# Nanobody substitutions at the surface of Gilliamella TusA

The nanobody covered a strand surface and adjoining loops of the sulfur carrier protein TusA from Gilliamella, where aliphatic and aromatic side chains lay among polar ones. All structures and outcomes described here were computed, and no affinity was measured.

Target sequence: MKADKELNTTGLRCPEPIMMVRKTMRELAVGQVLLVIADDLATTRDIPSFCRHMDHELLSSQIECPPFYYWIKKMH

Starting nanobody: QVQLQESGGGLVQPGGSLRLSCAASGSTSSILLRGWYRQPPGKQREWVATILALGTIIYADSVKGRFAISRDNAKNTVYLQMNDLKPEDTAVYYCNAKSVTSGSWGQGTQVTVSS

Here is the predicted structure of the unmutated complex.
Amino acid sequence: MKADKELNTTGLRCPEPIMMVRKTMRELAVGQVLLVIADDLATTRDIPSFCRHMDHELLSSQIECPPFYYWIKKMH
Amino acid sequence: QVQLQESGGGLVQPGGSLRLSCAASGSTSSILLRGWYRQPPGKQREWVATILALGTIIYADSVKGRFAISRDNAKNTVYLQMNDLKPEDTAVYYCNAKSVTSGSWGQGTQVTVSS
Repeated sequence: MKADKELNTTGLRCPEPIMMVRKTMRELAVGQVLLVIADDLATTRDIPSFCRHMDHELLSSQIECPPFYYWIKKMH
Repeated sequence: QVQLQESGGGLVQPGGSLRLSCAASGSTSSILLRGWYRQPPGKQREWVATILALGTIIYADSVKGRFAISRDNAKNTVYLQMNDLKPEDTAVYYCNAKSVTSGSWGQGTQVTVSS
């Protein structure tokens, strides 16, 4: 489950991190994995919601403490 | 399971340097990232630095330019070179590894910066 692309959104606040995630996911091929790094607490809700809405798979996350890490697989 | 062992802590004067090591053993092929955290006396654990699988490195603002994270994949070891140490860097330093199913923490190594 290595990432094919890494996106660093630390220092950014809602809505910027989720907007960057949405844009970056459009650039990926189906089956590719994006690693998102964030420090905005809003991403702990927004990224799982984005994955559910867009039907992408959130493979793993680490959100115990900042920075937060999200591995997202593009499903279609 | 991944086991982590820190070493290299100690007592140093302000302006001094230390190099911490974190050796990983067990199911190390599943590790996605490695990092360093610290817990200053009476405070919550705080992030210091991370090295990602592709080699991207990120630092907390408080340590940029003074600390350097690196790794030796042949030894499954991550290092934290700490330069220009200050009294506020005094803490127990923990290494961390995130795998697919879980995160692992070392037992910690004490770093004390005191004149």

Numbering is sequential along each chain and follows no antibody scheme. All substitutions were in the nanobody, and each variant was built on and compared with the template, the best design up to that point.

## Thr50Asn + Leu52Ile

This variant was predicted to be strongly deleterious. In the template's CDR2, Thr50 hydrogen-bonded to target Tyr69, and Leu52 lay against target Glu6, Leu35, Ile37 and Tyr69. The variant could not be placed reliably. Isoleucine keeps leucine's hydrophobicity, so altered branching, or the amide at position 50, may have spoiled the fit.

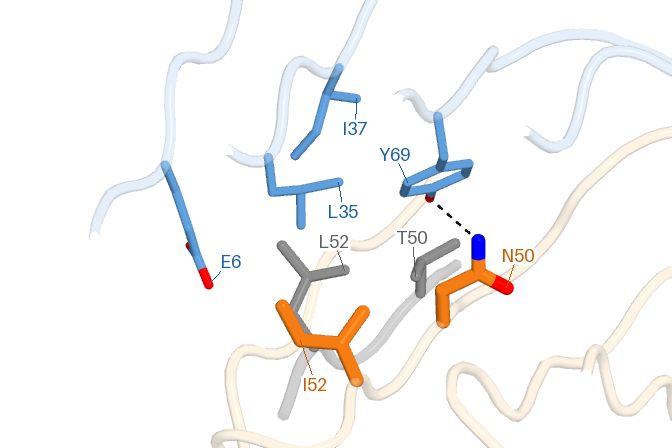
Leu52Ile and Thr50Asn near target Glu6, Leu35, Ile37 and Tyr69, with old side chains gray, new ones orange and target residues blue. These views use one predicted model apiece and draw its polar contacts as dashes; the description keeps to bonds found in a majority of the models.

## Leu52Gln + Thr56Ile

A large loss was predicted. Glutamine introduced polarity at a mostly hydrophobic contact, while isoleucine removed the hydroxyl of CDR2 Thr56, a hydrogen-bond partner of target Glu6. Either could explain why no dependable complex emerged.

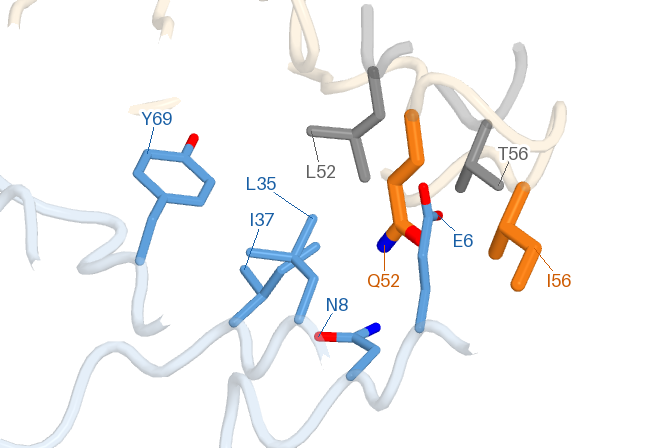
Leu52Gln and Thr56Ile near target Glu6, Leu35, Ile37 and Tyr69.

## Leu52His + Asn96Tyr

The pair ranked far lower, and its binding mode was unresolved. CDR3 Asn96 had only grazed target Gln62. Histidine's polar ring probably replaced leucine poorly, although the bulky tyrosine could also have interfered.

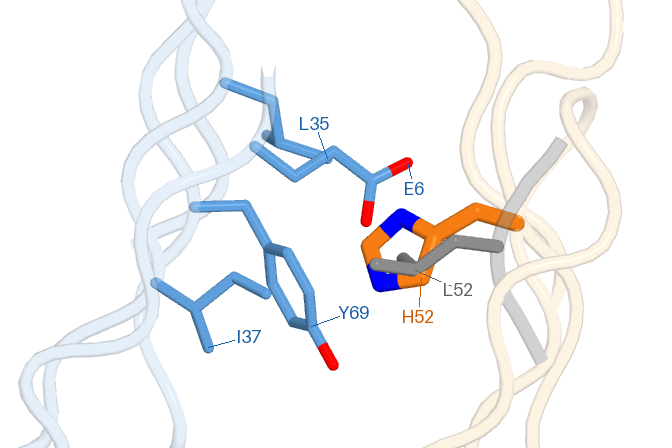
Leu52His near target Glu6, Leu35, Ile37 and Tyr69.

## Ile58Thr + Lys98Arg

These substitutions were predicted to be strongly beneficial, and both entered the template. In CDR2, Ile58 had made only marginal contacts, whereas Thr58 hydrogen-bonded to target Thr10 and packed against Ile37, which nanobody Thr50 now also reached. Threonine's hydroxyl and methyl seemed suited to this boundary between polar and hydrophobic surface.

In CDR3, Lys98 had bonded to target Ser60 and the Ser61 backbone and rested on Trp71; Arg98 instead hydrogen-bonded to Gln62. The gain could not be assigned to either substitution alone.

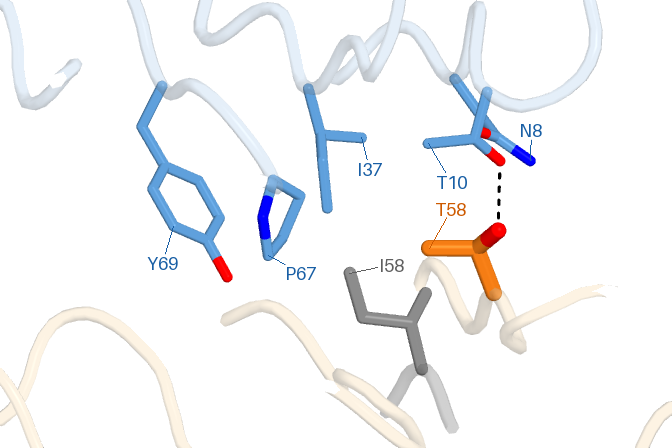
Ile58Thr near target Asn8, Thr10, Ile37, Pro67 and Tyr69.

## Leu33Ile + Thr58Gln

Binding was predicted to weaken greatly. In CDR1, Ile33 kept leucine's contacts with target Tyr69 and Trp71 and added Leu35. Gln58 still bonded to target Thr10 but left Ile37, suggesting that the hydrogen bond alone did not replace threonine's compact fit.

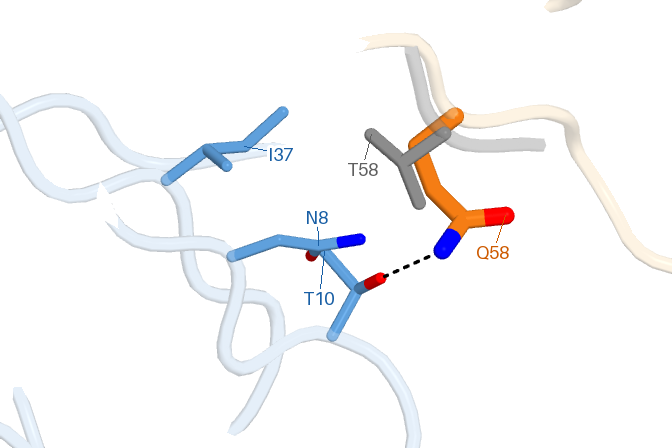
Thr58Gln near target Asn8, Thr10 and Ile37.

## Gly55Glu + Val100Ile

This combination ranked far below the template. CDR2 Gly55 had brushed target Glu6, but glutamate, possibly repelled by the like charge, found no stable partner. CDR3 residue 100 exchanged packing on target Met1 for packing and a backbone hydrogen bond at Ser60. Nanobody Thr58 also lost its bond to target Thr10.

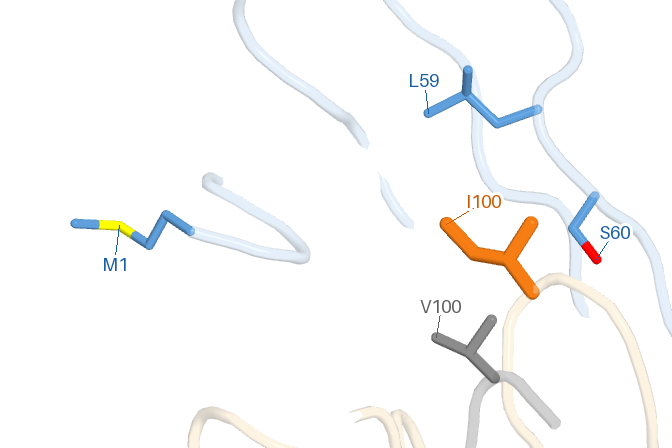
Val100Ile near target Met1, Leu59 and Ser60.

## Leu52Phe + Gly103Ser

The prediction was a large loss, with no credible docked arrangement. CDR3 Gly103 had lacked persistent target contact, so a likelier cause was the rigid phenyl ring at position 52, which may not have fitted against target Leu35 and Ile37.

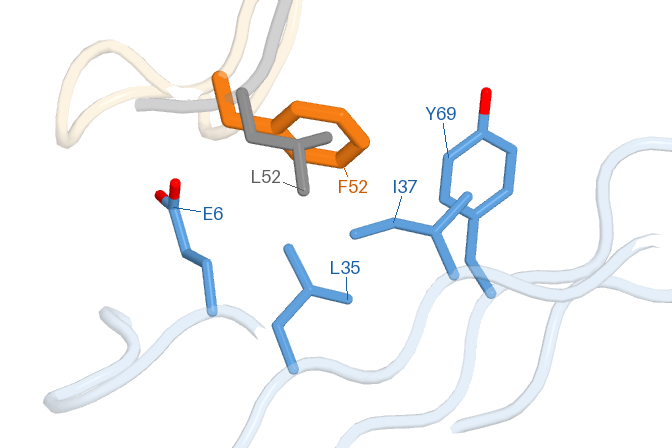
Leu52Phe near target Glu6, Leu35, Ile37 and Tyr69.

## Leu54Arg + Thr58His

Together these were predicted to be very harmful. CDR2 Leu54 had packed against target Lys5 and Glu6, with a backbone hydrogen bond to Glu6. Arg54 instead met Lys2 and the Ala3 backbone, and His58 lacked the Thr10 bond.

The nanobody shifted: its Leu52 and Ala53 left target Glu6, and its Thr50 left Ile37. New contacts, including those of framework Tyr37 with target Gln62 and Cys65, apparently did not compensate.

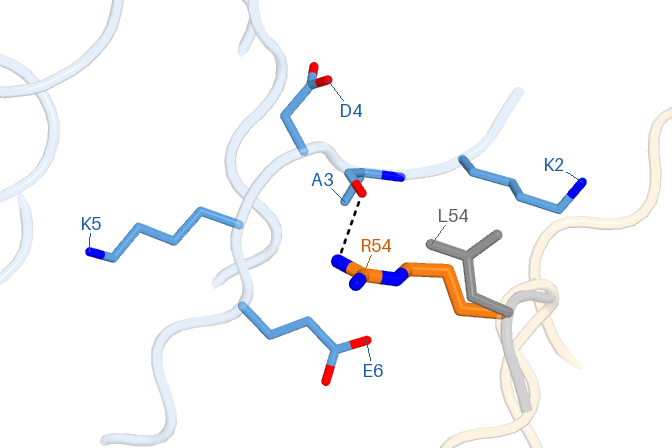
Leu54Arg near target Lys2, Ala3, Asp4, Lys5 and Glu6, with the old binder laid onto the new pose.

## Leu54Phe + Thr58Ser

The variant ranked much lower. Phe54 rested on target Lys2 instead of Lys5 and Glu6, while Ser58 merely skimmed Tyr69, and the nanobody shifted as in the preceding variant. Serine kept a hydroxyl but not the Thr10 bond, perhaps because threonine's methyl had helped position it.

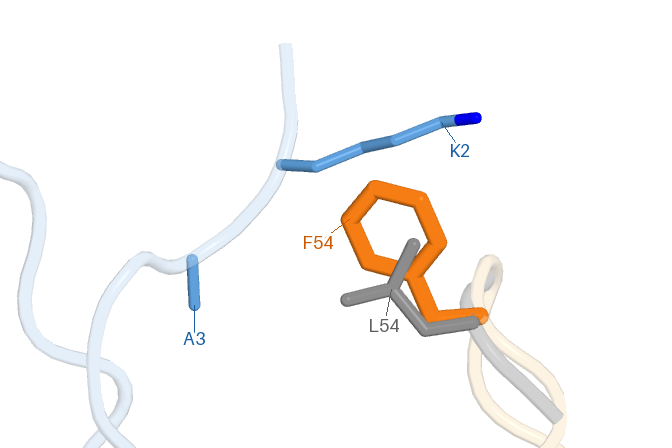
Leu54Phe near target Lys2 and Ala3, with the old binder laid onto the new pose.

## Leu32Lys + Leu52Phe

A severe loss was predicted, and the pose was uncertain. CDR1 Leu32 had lain against target Lys2 and Trp71, so lysine risked charge repulsion. However, Phe52 had already accompanied a similar result without it.

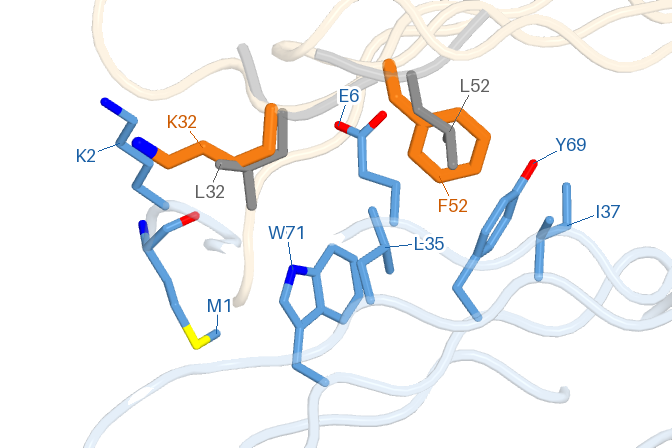
Leu52Phe and Leu32Lys near target Met1, Lys2, Glu6, Leu35, Ile37, Tyr69 and Trp71.

## Ser29Glu + Ser99Arg

These changes were predicted to be highly deleterious. The serines, in CDR1 and CDR3, had only skirted target Lys2 and Gln62, respectively. Glu29 found no lasting partner, and Arg99 scarcely reached target Ser60. Neighboring Arg98 lost its bond to target Gln62, possibly disturbed by the added positive charge.

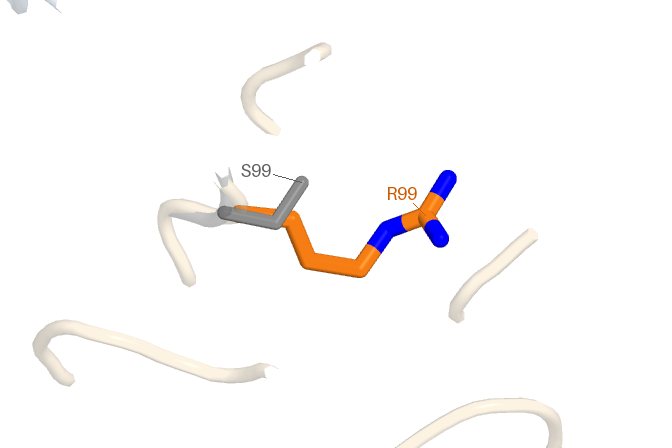
Ser99Arg, with the variant's pose overlaid by the old binder and no target residue close enough to draw.

## Ser29Lys + Ser99Lys

The double lysine variant ranked far lower. Lys29 held no target contact, and Lys99 only brushed target Ser60. The nanobody nevertheless shifted, loosening CDR2 from target Glu6 and Ile37. The local contacts did not explain this movement.

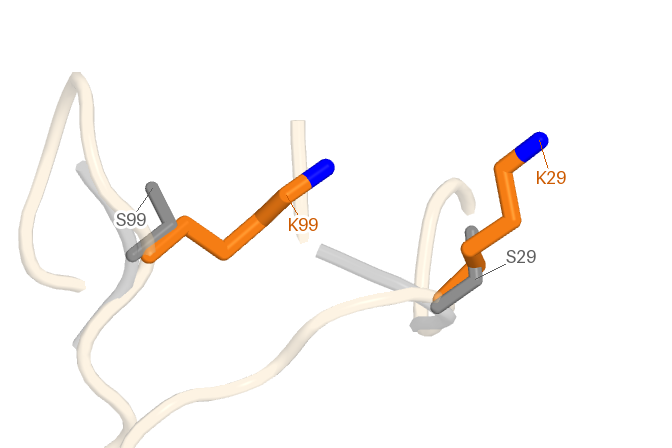
Ser99Lys and Ser29Lys, with the old binder laid onto the new pose and no target residue close enough to draw.

## Leu32Ile + Leu54Gly

This pair was predicted to weaken binding. Ile32 retained target Trp71 and exchanged Lys2 for Met1. Gly54, lacking a side chain, gave up target Lys5 and Glu6 and hardly reached Lys2. The pose shifted, and new bonds from nanobody Tyr37 and Asn96 to target Gln62 seemed insufficient to offset the lost CDR2 contacts.

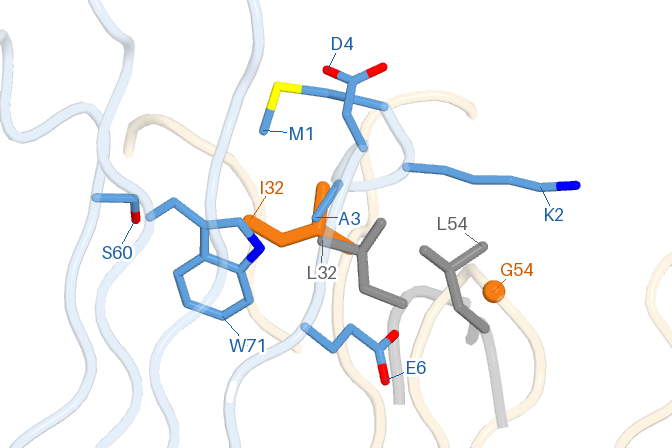
Leu32Ile and Leu54Gly near target Met1, Lys2, Glu6 and Trp71.

## Leu32Tyr + Leu52Tyr

The two tyrosines were predicted to be strongly harmful, and no reliable complex was obtained. The rings may have crowded the sites that leucines had occupied beside target Trp71 and Leu35.

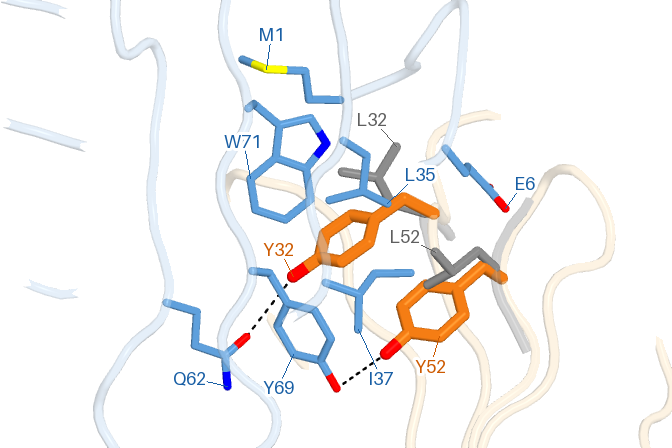
Leu52Tyr and Leu32Tyr near target Glu6, Leu35, Ile37, Tyr69 and Trp71.

## Ser30Gly + Leu32Ala

A gain was predicted, and both substitutions were carried forward. CDR1 Ser30 had made no steady contact, while Gly30 lightly touched target Met1. Ala32 released target Lys2 but kept Trp71, which nanobody Val100 now also contacted. Smaller side chains may have let the loops settle around the indole ring, though neither change was tested alone.

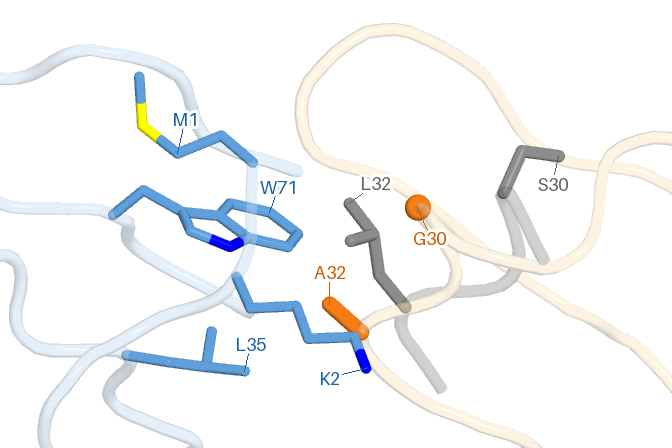
Leu32Ala and Ser30Gly near target Met1, Lys2, Leu35 and Trp71.

## Thr56Arg + Arg98Thr

This variant ranked far beneath the new template and had no trustworthy pose. Thr56 had held target Glu6 through packing and both side-chain and backbone hydrogen bonds, and Arg98 had rested on target Gln62. Despite its complementary charge, Arg56 may have been too long, while Thr98 may have been too short.

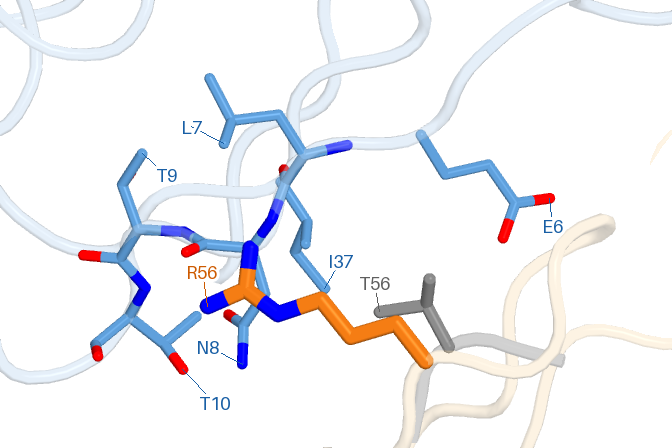
Thr56Arg near target Glu6, Asn8, Thr10 and Ile37, with the variant laid onto the earlier design's pose.

## The final design and what TusA favored

The best design carried Ser30Gly + Leu32Ala + Ile58Thr + Lys98Arg. It ranked far higher than the starting nanobody, and its interface was predicted with confidence.

Final nanobody: QVQLQESGGGLVQPGGSLRLSCAASGSTSGIALRGWYRQPPGKQREWVATILALGTITYADSVKGRFAISRDNAKNTVYLQMNDLKPEDTAVYYCNARSVTSGSWGQGTQVTVSS

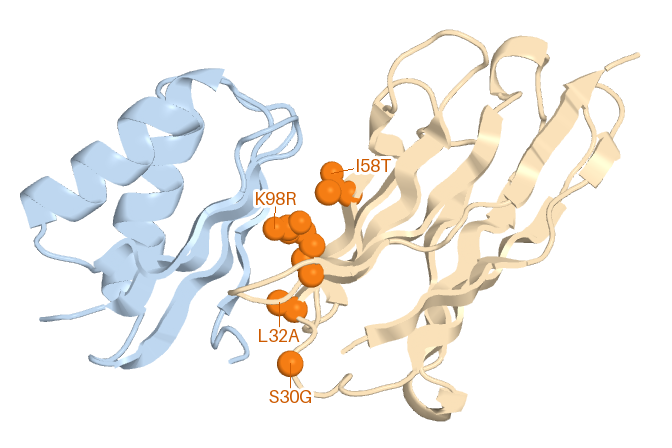
The final complex, with the target pale blue, the binder pale orange and side chains that differ from the start as orange spheres.

The predictions favored a CDR2 fitted closely around target Glu6, with backbone hydrogen bonds from Ala53, Leu54 and Thr56 and aliphatic packing from Leu52 and Leu54. Small hydroxyl-bearing threonines suited positions 50, 56 and 58, bonding to target Tyr69, Glu6 and Thr10, respectively. Target Trp71 was best covered by nonpolar Ala32, Leu33 and Val100, with glycine nearby at position 30. Long, polar Arg98 reached target Gln62, and framework Trp47 lay against Pro67.

Because substitutions came in pairs, individual preferences remained inferences. The predictions argued most consistently against replacing Leu52, even with isoleucine. They also disfavored replacing Leu54, Thr56 or Thr58, adding charges at peripheral positions 29, 55 and 99, and making changes that drew CDR2 away from target Glu6 and Ile37.